# Editing a minibinder against a Burkholderia M35 peptidase

The target was an M35 family metallo-endopeptidase from Burkholderia.

Target sequence: MQRWSHADKARVLQWFGRADESTRIALLAGLAAIARVLKSLTGYNFTRWDSERFKHIGCVPNPNKSGVTASVCSPDTATHTIAIHPDFCTMRDFSWEKDSVVSTLIHEASHFDDTMGTKDHRYFMEECLTFGAENPNQAINNADSIAGYVIYNA

Starting binder: LDPSSFFSNFDKDRDTDLDEEEFQKAKKAMAILGSVFYRFFRKNFFFADGSGSSETKELLRLLFN

This is the structural model for those sequences.
Amino acid sequence: MQRWSHADKARVLQWFGRADESTRIALLAGLAAIARVLKSLTGYNFTRWDSERFKHIGCVPNPNKSGVTASVCSPDTATHTIAIHPDFCTMRDFSWEKDSVVSTLIHEASHFDDTMGTKDHRYFMEECLTFGAENPNQAINNADSIAGYVIYNA
Amino acid sequence: LDPSSFFSNFDKDRDTDLDEEEFQKAKKAMAILGSVFYRFFRKNFFFADGSGSSETKELLRLLFN
């Protein structure tokens, strides 16, 4: 019989401050929904942060800021459009510990109302370890906590 | 199985606002994402252990196709 092992619970506890059944169910449903959305993406789902298409999707446009590499409109469950910012192309592709294009895509996919509806309570995967221990009610709803849980090699 | 192809639909529709550099950046990231999710779910297979959850079965279908 496959199990909810001690090691599995320890990682969930580390990132989310809780390893109960409701947390397991929320993560499974949320990660399945994120994977479903990511699998559906083509070049059509990507636009630029200042495009007319992104403005028409109905969220207030995010200004271009240093450190912002992508944006989504959480209610946009019809197209799951991801708006990239200029820093997207200069950001590192991947890191086990630090922000990357890959962690950004998980982060943004978690925001959609039909995946996890996450907010941005705390940024950076490393910071989110402390955040999870102290804020279990918010950590499950924090985009970089979801990204860190999937990626971060502690 | 080739985990880098899990999210390979990306190149199937090039009707995009992205320029070529942006497009190739995103395409590469989607390939890495597939490997990352595959590694994660292999290590955390407890989500796929027959708990009876339809979400678990769907995720396995999406990743292992």
């Amino acid at each position: 019989m496959q199990r909810w092992s001690h090691a599995d619970k320890a990682r969930v506890l580390q990132w989310f401050g809780r390893a109960d059944e409701s947390t397991r169910i929320a993560l499974l449903a949320g990660l399945a929904a994120i994977a479903r959305v990511l699998k559906s993406l083509t070049g059509y789902n990507f636009t630029r942060w200042d495009s007319e298409r992104f403005k028409h999707i109905g969220c207030v446009p995010n200004p271009n800021k240093s450190g912002v590499t992508a944006s989504v409109c959480s209610p946009d469950t019809a197209t799951h459009t991801i708006a990239i910012h200029p820093d997207f192309c200069t950001m590192r592709d991947f890191s086990w510990e630090k922000d990357s294009v890959v962690s950004t895509l998980i982060h943004e996919a978690s925001h959609f109302d039909d995946t996890m509806g996450t907010k941005d309570h705390r940024y950076f995967m490393e910071e989110c370890l402390t955040f999870g221990a102290e804020n279990p009610n918010q950590a499950i709803n924090n985009a970089d906590s979801i990204a860190g849980y999937v990626i971060y090699n502690a | 199985l080739d985990p880098s192809s899990f999210f390979s639909n990306f190149d199937k529709d090039r009707d995009t606002d992205l320029d070529e550099e942006e497009f190739q950046k995103a395409k590469k990231a989607m390939a890495i994402l597939g490997s990352v999710f595959y590694r994660f779910f292999r290590k955390n297979f407890f989500f796929a252990d027959g708990s009876g959850s339809s979400e678990t079965k769907e995720l396995l279908r999406l990743l292992f196709n």

All structures and binding effects described here were computed, and none were measured.

## The binder's loop and helix 3 near target Arg24

The first design carried K28R and F46S. Binder Lys28, in helix 2, formed a salt bridge with target Asp93, while loop residue Phe46 lay against target Trp4, Asp8 and Arg24. Predicted affinity came out level, so the starting binder remained the incumbent, the best design so far. Arg28 kept the bridge, as its positive charge would suggest, and Ser46 exchanged the ring's packing for a backbone hydrogen bond to target Gln2.

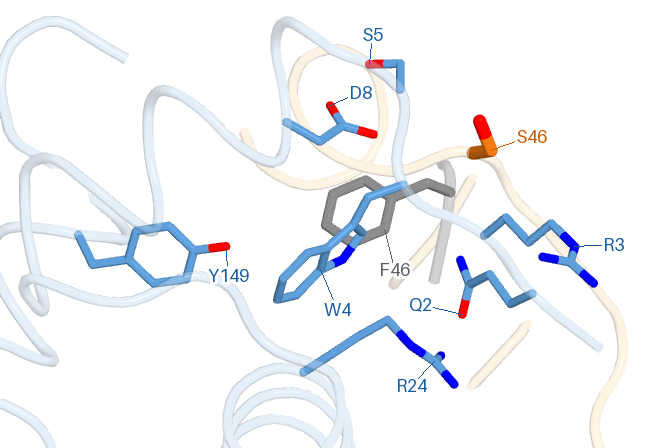
F46S near target Gln2, Trp4, Asp8 and Arg24, with the old side chain gray, the new one orange and target residues blue. Throughout, dashed lines are the polar contacts of just the one model drawn; the text follows the consensus of the predictions, so the two can differ.

F46L replaced the same ring, alongside E55D in helix 3, where Glu55 touched target Leu28. Honestly, the prediction looked like a wash. Leu46 met target Trp4, Leu27 and Leu28, while Asp55 had no lasting contact, suggesting that Glu55 contributed little. Neither edit was kept.

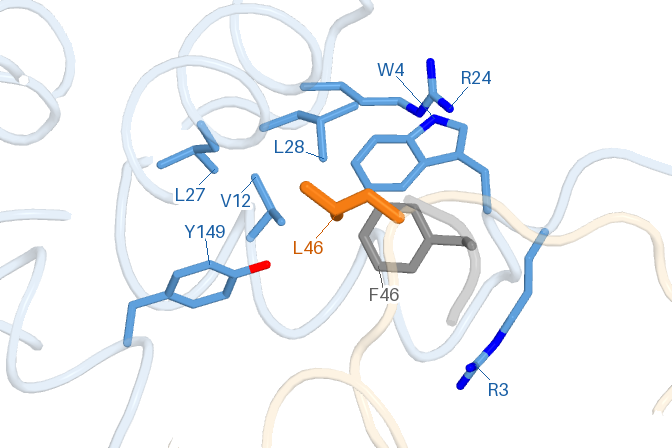
F46L among target Trp4, Arg24, Leu27 and Leu28.

S51E and E55K changed helix 3, where Ser51 grazed target Arg24 and Glu55 met target Leu28. Once both were in the sequence, computed affinity was essentially unchanged, and the incumbent stayed. Glu51 formed a salt bridge with target Arg24, while Lys55 found no stable partner. An added charge pair may do little more than repay the cost of displacing water.

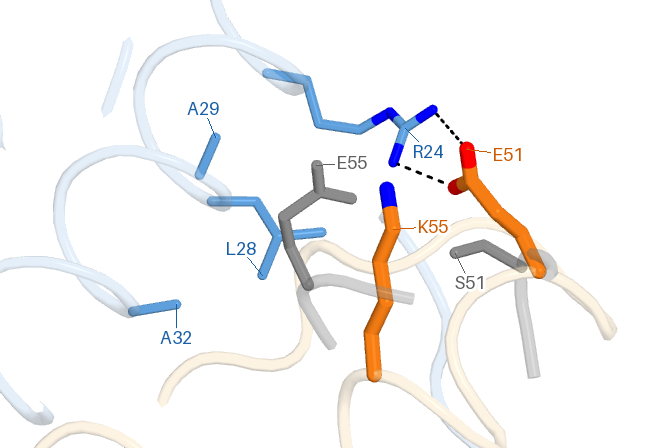
S51E and E55K near target Arg24 and Leu28.

## Helix 2 and its flanking loops

D13P altered a loop residue that touched target Thr42 and shared a backbone hydrogen bond with target Gly43. It came with A29I in helix 2, where Ala29 touched target Val101. The pair was likely an improvement in predicted binding, and it became the incumbent. Pro13 rested on target Gly43 and Tyr44, and Ile29 reached target Asp93, Val101, Val102 and Leu105. Isoleucine plausibly filled hydrophobic space and proline may have stiffened the loop, but neither was tested alone.

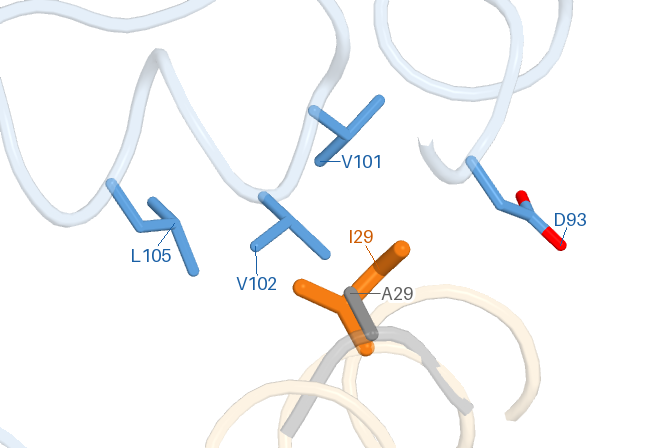
A29I with target Asp93, Val101, Val102 and Leu105.

Next came K25E and A48N. Binder Lys25 lay along target Phe88, Cys89 and Val101, hydrogen-bonded to the Met91 backbone and paired with Asp93; binder Ala48 only brushed target Gln2. As for this design, it ended up binding far worse in the prediction and was dropped. It could not be placed reliably on the target. Putting a negative charge beside target Asp93 seemed the likeliest cause, although A48N may have contributed.

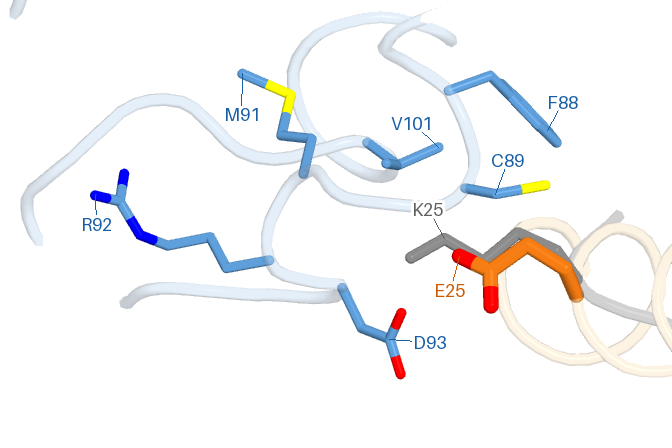
K25E laid onto the earlier design's pose, near target Phe88, Met91 and Asp93.

D17M and L33T followed. Loop residue Asp17 hydrogen-bonded with target Thr47 and Arg48, while Leu33 in helix 2 nestled among target Leu38, Val102, Leu105 and Ile106. Introducing the pair sharply lowered predicted binding, and the incumbent stood. Met17 lost the hydrogen bonds, and Thr33 reached only target Val102. Threonine was probably too short and polar for this hydrophobic patch, though either loss could have mattered.

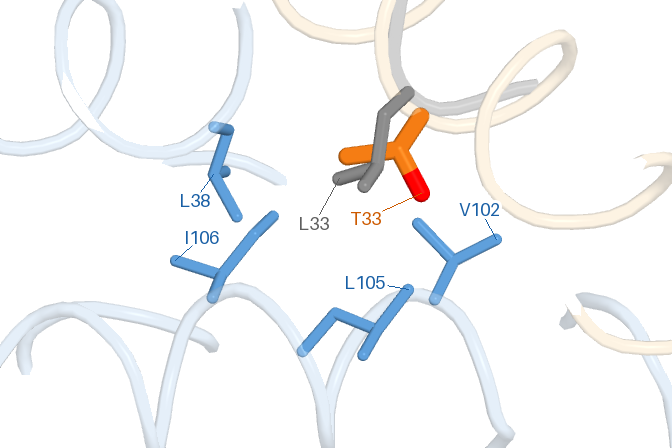
L33T facing target Leu38, Val102, Leu105 and Ile106.

F41L and F45Y changed two binder rings: Phe41 in helix 2 touched target Ala35, and Phe45 in the loop touched target Trp4, its backbone bonding to target Asp8. The variant gave a loss in predicted affinity and was set aside. Leu41 had no lasting contact, Tyr45 moved to target Leu28 and Leu31, and binder Phe6 and Phe37 both left target Leu38. The cost may have come from this wider rearrangement.

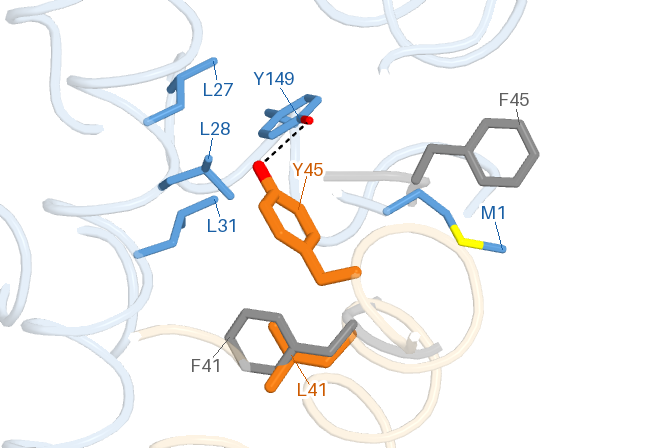
F45Y and F41L near target Leu28 and Leu31, with the old binder laid onto the new pose.

P13S and A26T replaced the proline resting on target Gly43 and Tyr44 and the helix 2 alanine against target Phe46 and Phe88. Frankly, modelled binding looked no different, and neither edit was adopted. Ser13 touched target Thr42, while Thr26 retained target Phe46. Neighboring loop contacts were both lost and gained, suggesting that the loop could adapt without proline.

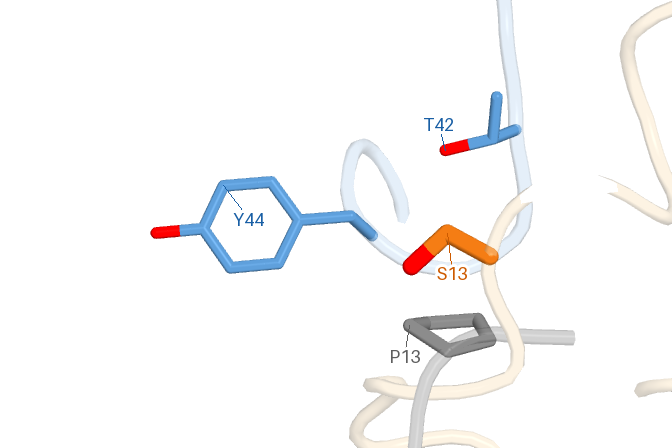
P13S near target Thr42 and Tyr44, with the old binder laid onto the new pose.

## Along the target helix from Leu28 to Lys39

D19S replaced a loop aspartate paired with target Arg48, and L59I changed a helix 3 leucine touching target Ala32. With both in place, expected affinity was about the same, so the incumbent remained. Ser19 lost the salt bridge, while Ile59 added contact with target Leu28. Either the bridge was worth little or the changes offset each other.

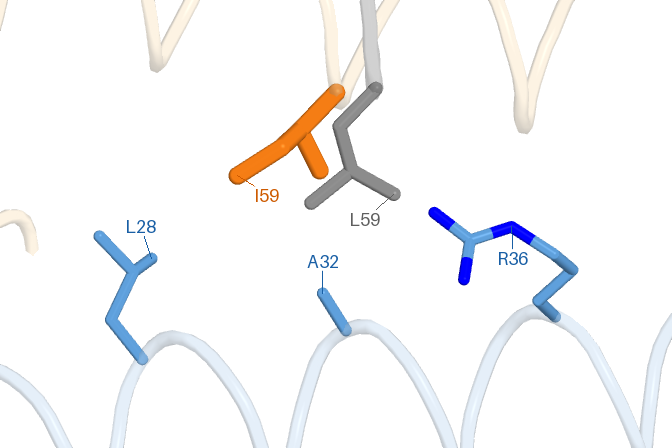
L59I beside target Leu28, Ala32 and Arg36.

F37N came with A48D. Phe37 in helix 2 sat against target Ala35, Leu38 and Ile106, whereas binder Ala48 skimmed target Gln2. The pair was likely a severe setback for binding and was discarded. No dependable bound arrangement emerged. A small polar amide probably could not replace a ring on that nonpolar surface, though A48D could not be cleared, since both designs altering Ala48 fared badly.

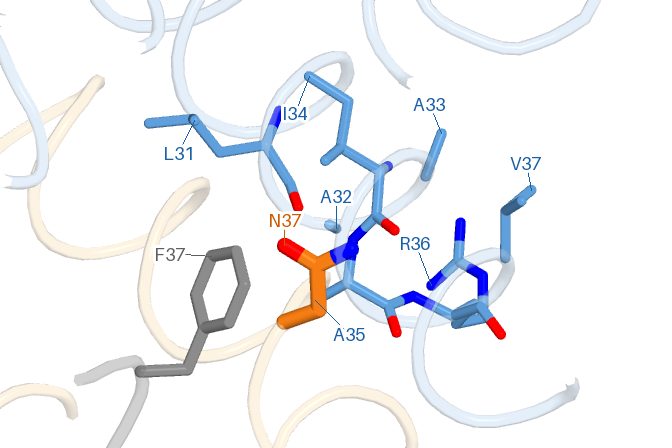
F37N laid onto the earlier design's pose, near target Leu31, Ile34 and Ala35.

F6Y changed a helix 1 ring lying on target Leu38 and Lys39, and D49W changed a loop residue grazing target Gln2. As for these edits, the binder ended up with far weaker predicted binding, and neither was kept. Its position on the target was too uncertain for contacts to explain why. The added hydroxyl or the bulky tryptophan may have been hard to accommodate.

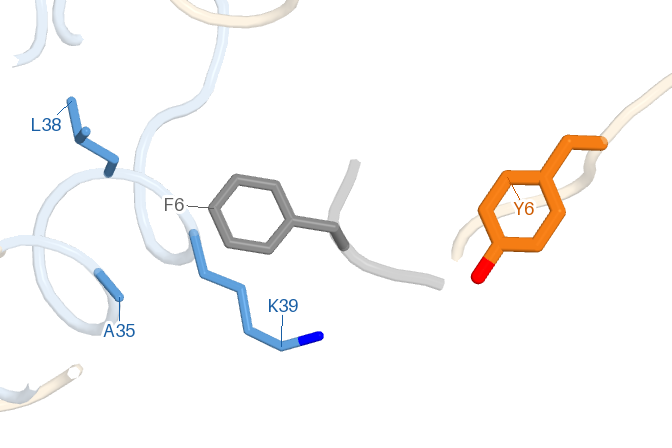
F6Y laid onto the earlier design's pose, beside target Ala35, Leu38 and Lys39.

## The edges of the interface

F46L returned, now with D49N. In the incumbent, binder Phe46 touched target Trp4, Arg24 and Leu28, and binder Asp49 brushed target Gln2. Introducing both left predicted binding intact without displacing the incumbent. Leu46 made only glancing contacts and Asn49 none that persisted, again suggesting that this ring was dispensable.

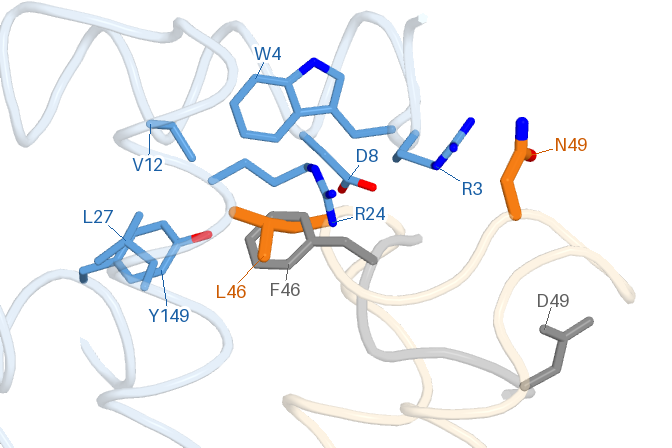
F46L and D49N near target Arg3, Trp4, Asp8 and Arg24.

D15E lengthened a loop residue that grazed target Tyr44, and E21D shortened a helix 2 residue resting on target Cys89. The result was parity in predicted affinity, and the incumbent stayed. Glu15 still only grazed its neighbor, and Asp21 kept just a faint contact. Both edits preserved charge at sites that apparently contributed little packing.

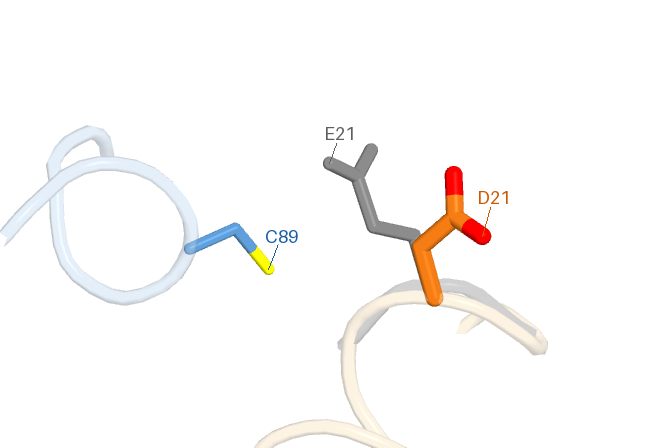
E21D beside target Cys89.

D49S was paired with L62E. Binder Asp49 skimmed target Gln2, while Leu62 in helix 3 made a backbone hydrogen bond to target Lys39. Honestly, this one looked like an improvement in computed binding, and it became the incumbent. Ser49 merely brushed target Arg3, but Glu62 lay against target Arg36 and formed a salt bridge with it. That complementary charge was the more visible explanation, though the edits were not separated.

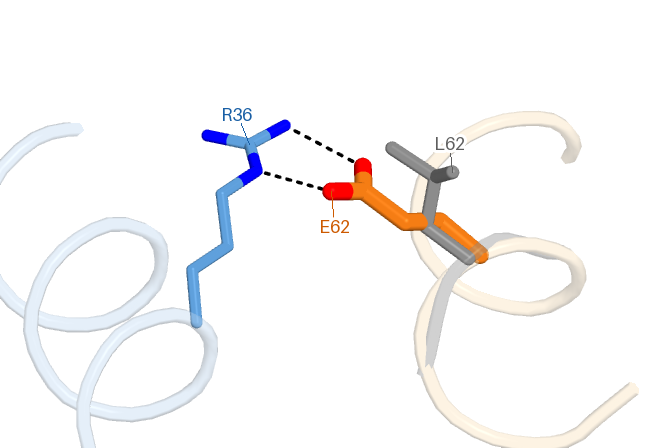
L62E beside target Arg36.

F47S removed a loop ring touching target Leu28, and G52E changed a helix 3 glycine with no regular partner. Once both were present, modelled affinity was about unchanged, and neither was carried forward. Ser47 only skimmed target Arg3 and Glu52 stayed unengaged, so this ring also appeared nonessential.

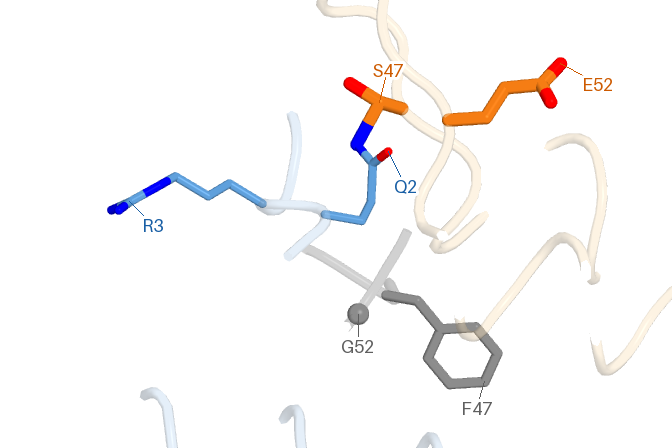
F47S and G52E near target Gln2 and Arg3, with the old binder laid onto the new pose.

K12F and F45L altered two binder loops. Lys12 had no persistent contact, and Phe45 now only grazed target Asp8. The pair was likely a setback for binding and was rejected. Neither new residue engaged the target steadily, while binder Phe7 replaced Phe6 against target Leu38 and Lys39. Contacts at the edited sites did not explain the loss.

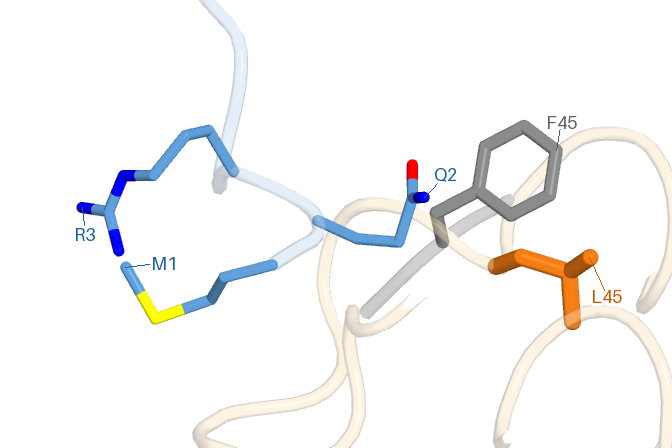
F45L near target Met1, Gln2 and Arg3.

## Helix 2 at target Cys89 and Leu105

E21Q and L33Y changed the binder glutamate on target Cys89 and the leucine surrounded by target Leu38, Val102, Leu105 and Ile106. As for this pair, predicted binding ended up far worse, and the incumbent held. No trustworthy placement was found. Tyrosine was probably too bulky and polar for the site, and the earlier tolerance of E21D pointed toward L33Y without proving it responsible.

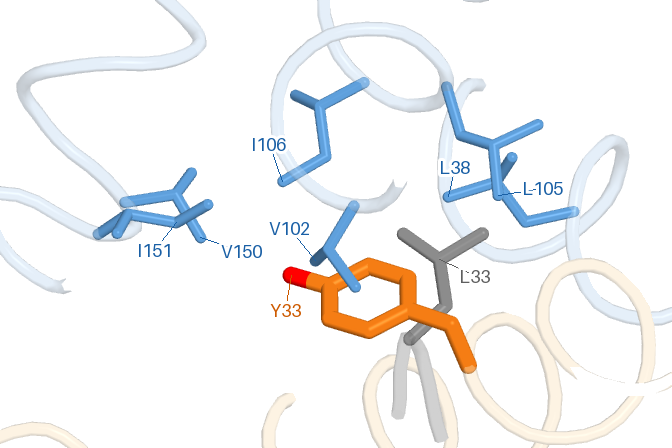
L33Y laid onto the earlier design's pose, among target Leu38, Val102, Leu105 and Ile106.

## The whole interface

The best design carried D13P, A29I, D49S and L62E. It was predicted to bind better than the starting binder, with a confidently modelled interface.

Final sequence: LDPSSFFSNFDKPRDTDLDEEEFQKAKKIMAILGSVFYRFFRKNFFFASGSGSSETKELLRELFN

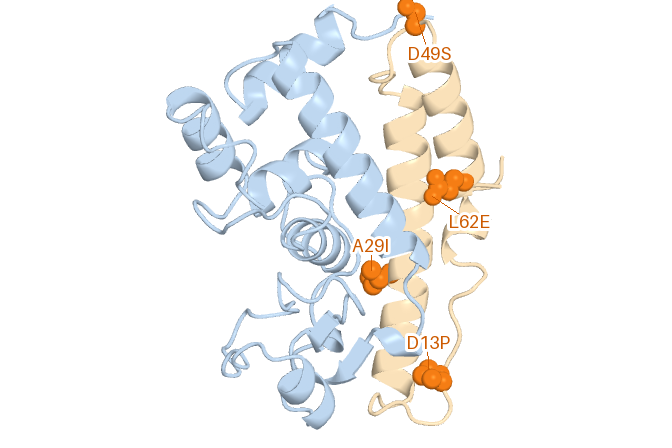
The final complex, with the target pale blue, the binder pale orange and the side chains changed by D13P, A29I, D49S and L62E as orange spheres.

The predictions favored a hydrophobic face on binder helix 2, with Ile29, Leu33 and Phe37 covering the target patch around Leu38, Val102, Leu105 and Ile106. Around that core they favored matched polar partners: binder Lys25 and a positive residue at 28 for target Asp93, binder Asp17 for target Thr47 and Arg48, and binder Glu62 for target Arg36. Binder positions 13, 46, 47 and 55 tolerated the alternatives tried.

Because edits came in pairs, each preference remained an inference. The predictions argued against a negative charge at binder position 25, small polar residues at 33 or 37, and tyrosine at 33. More tentatively, they favored keeping binder Phe6, Phe41, Phe45 and Ala48, and avoiding a bulky side chain at 49.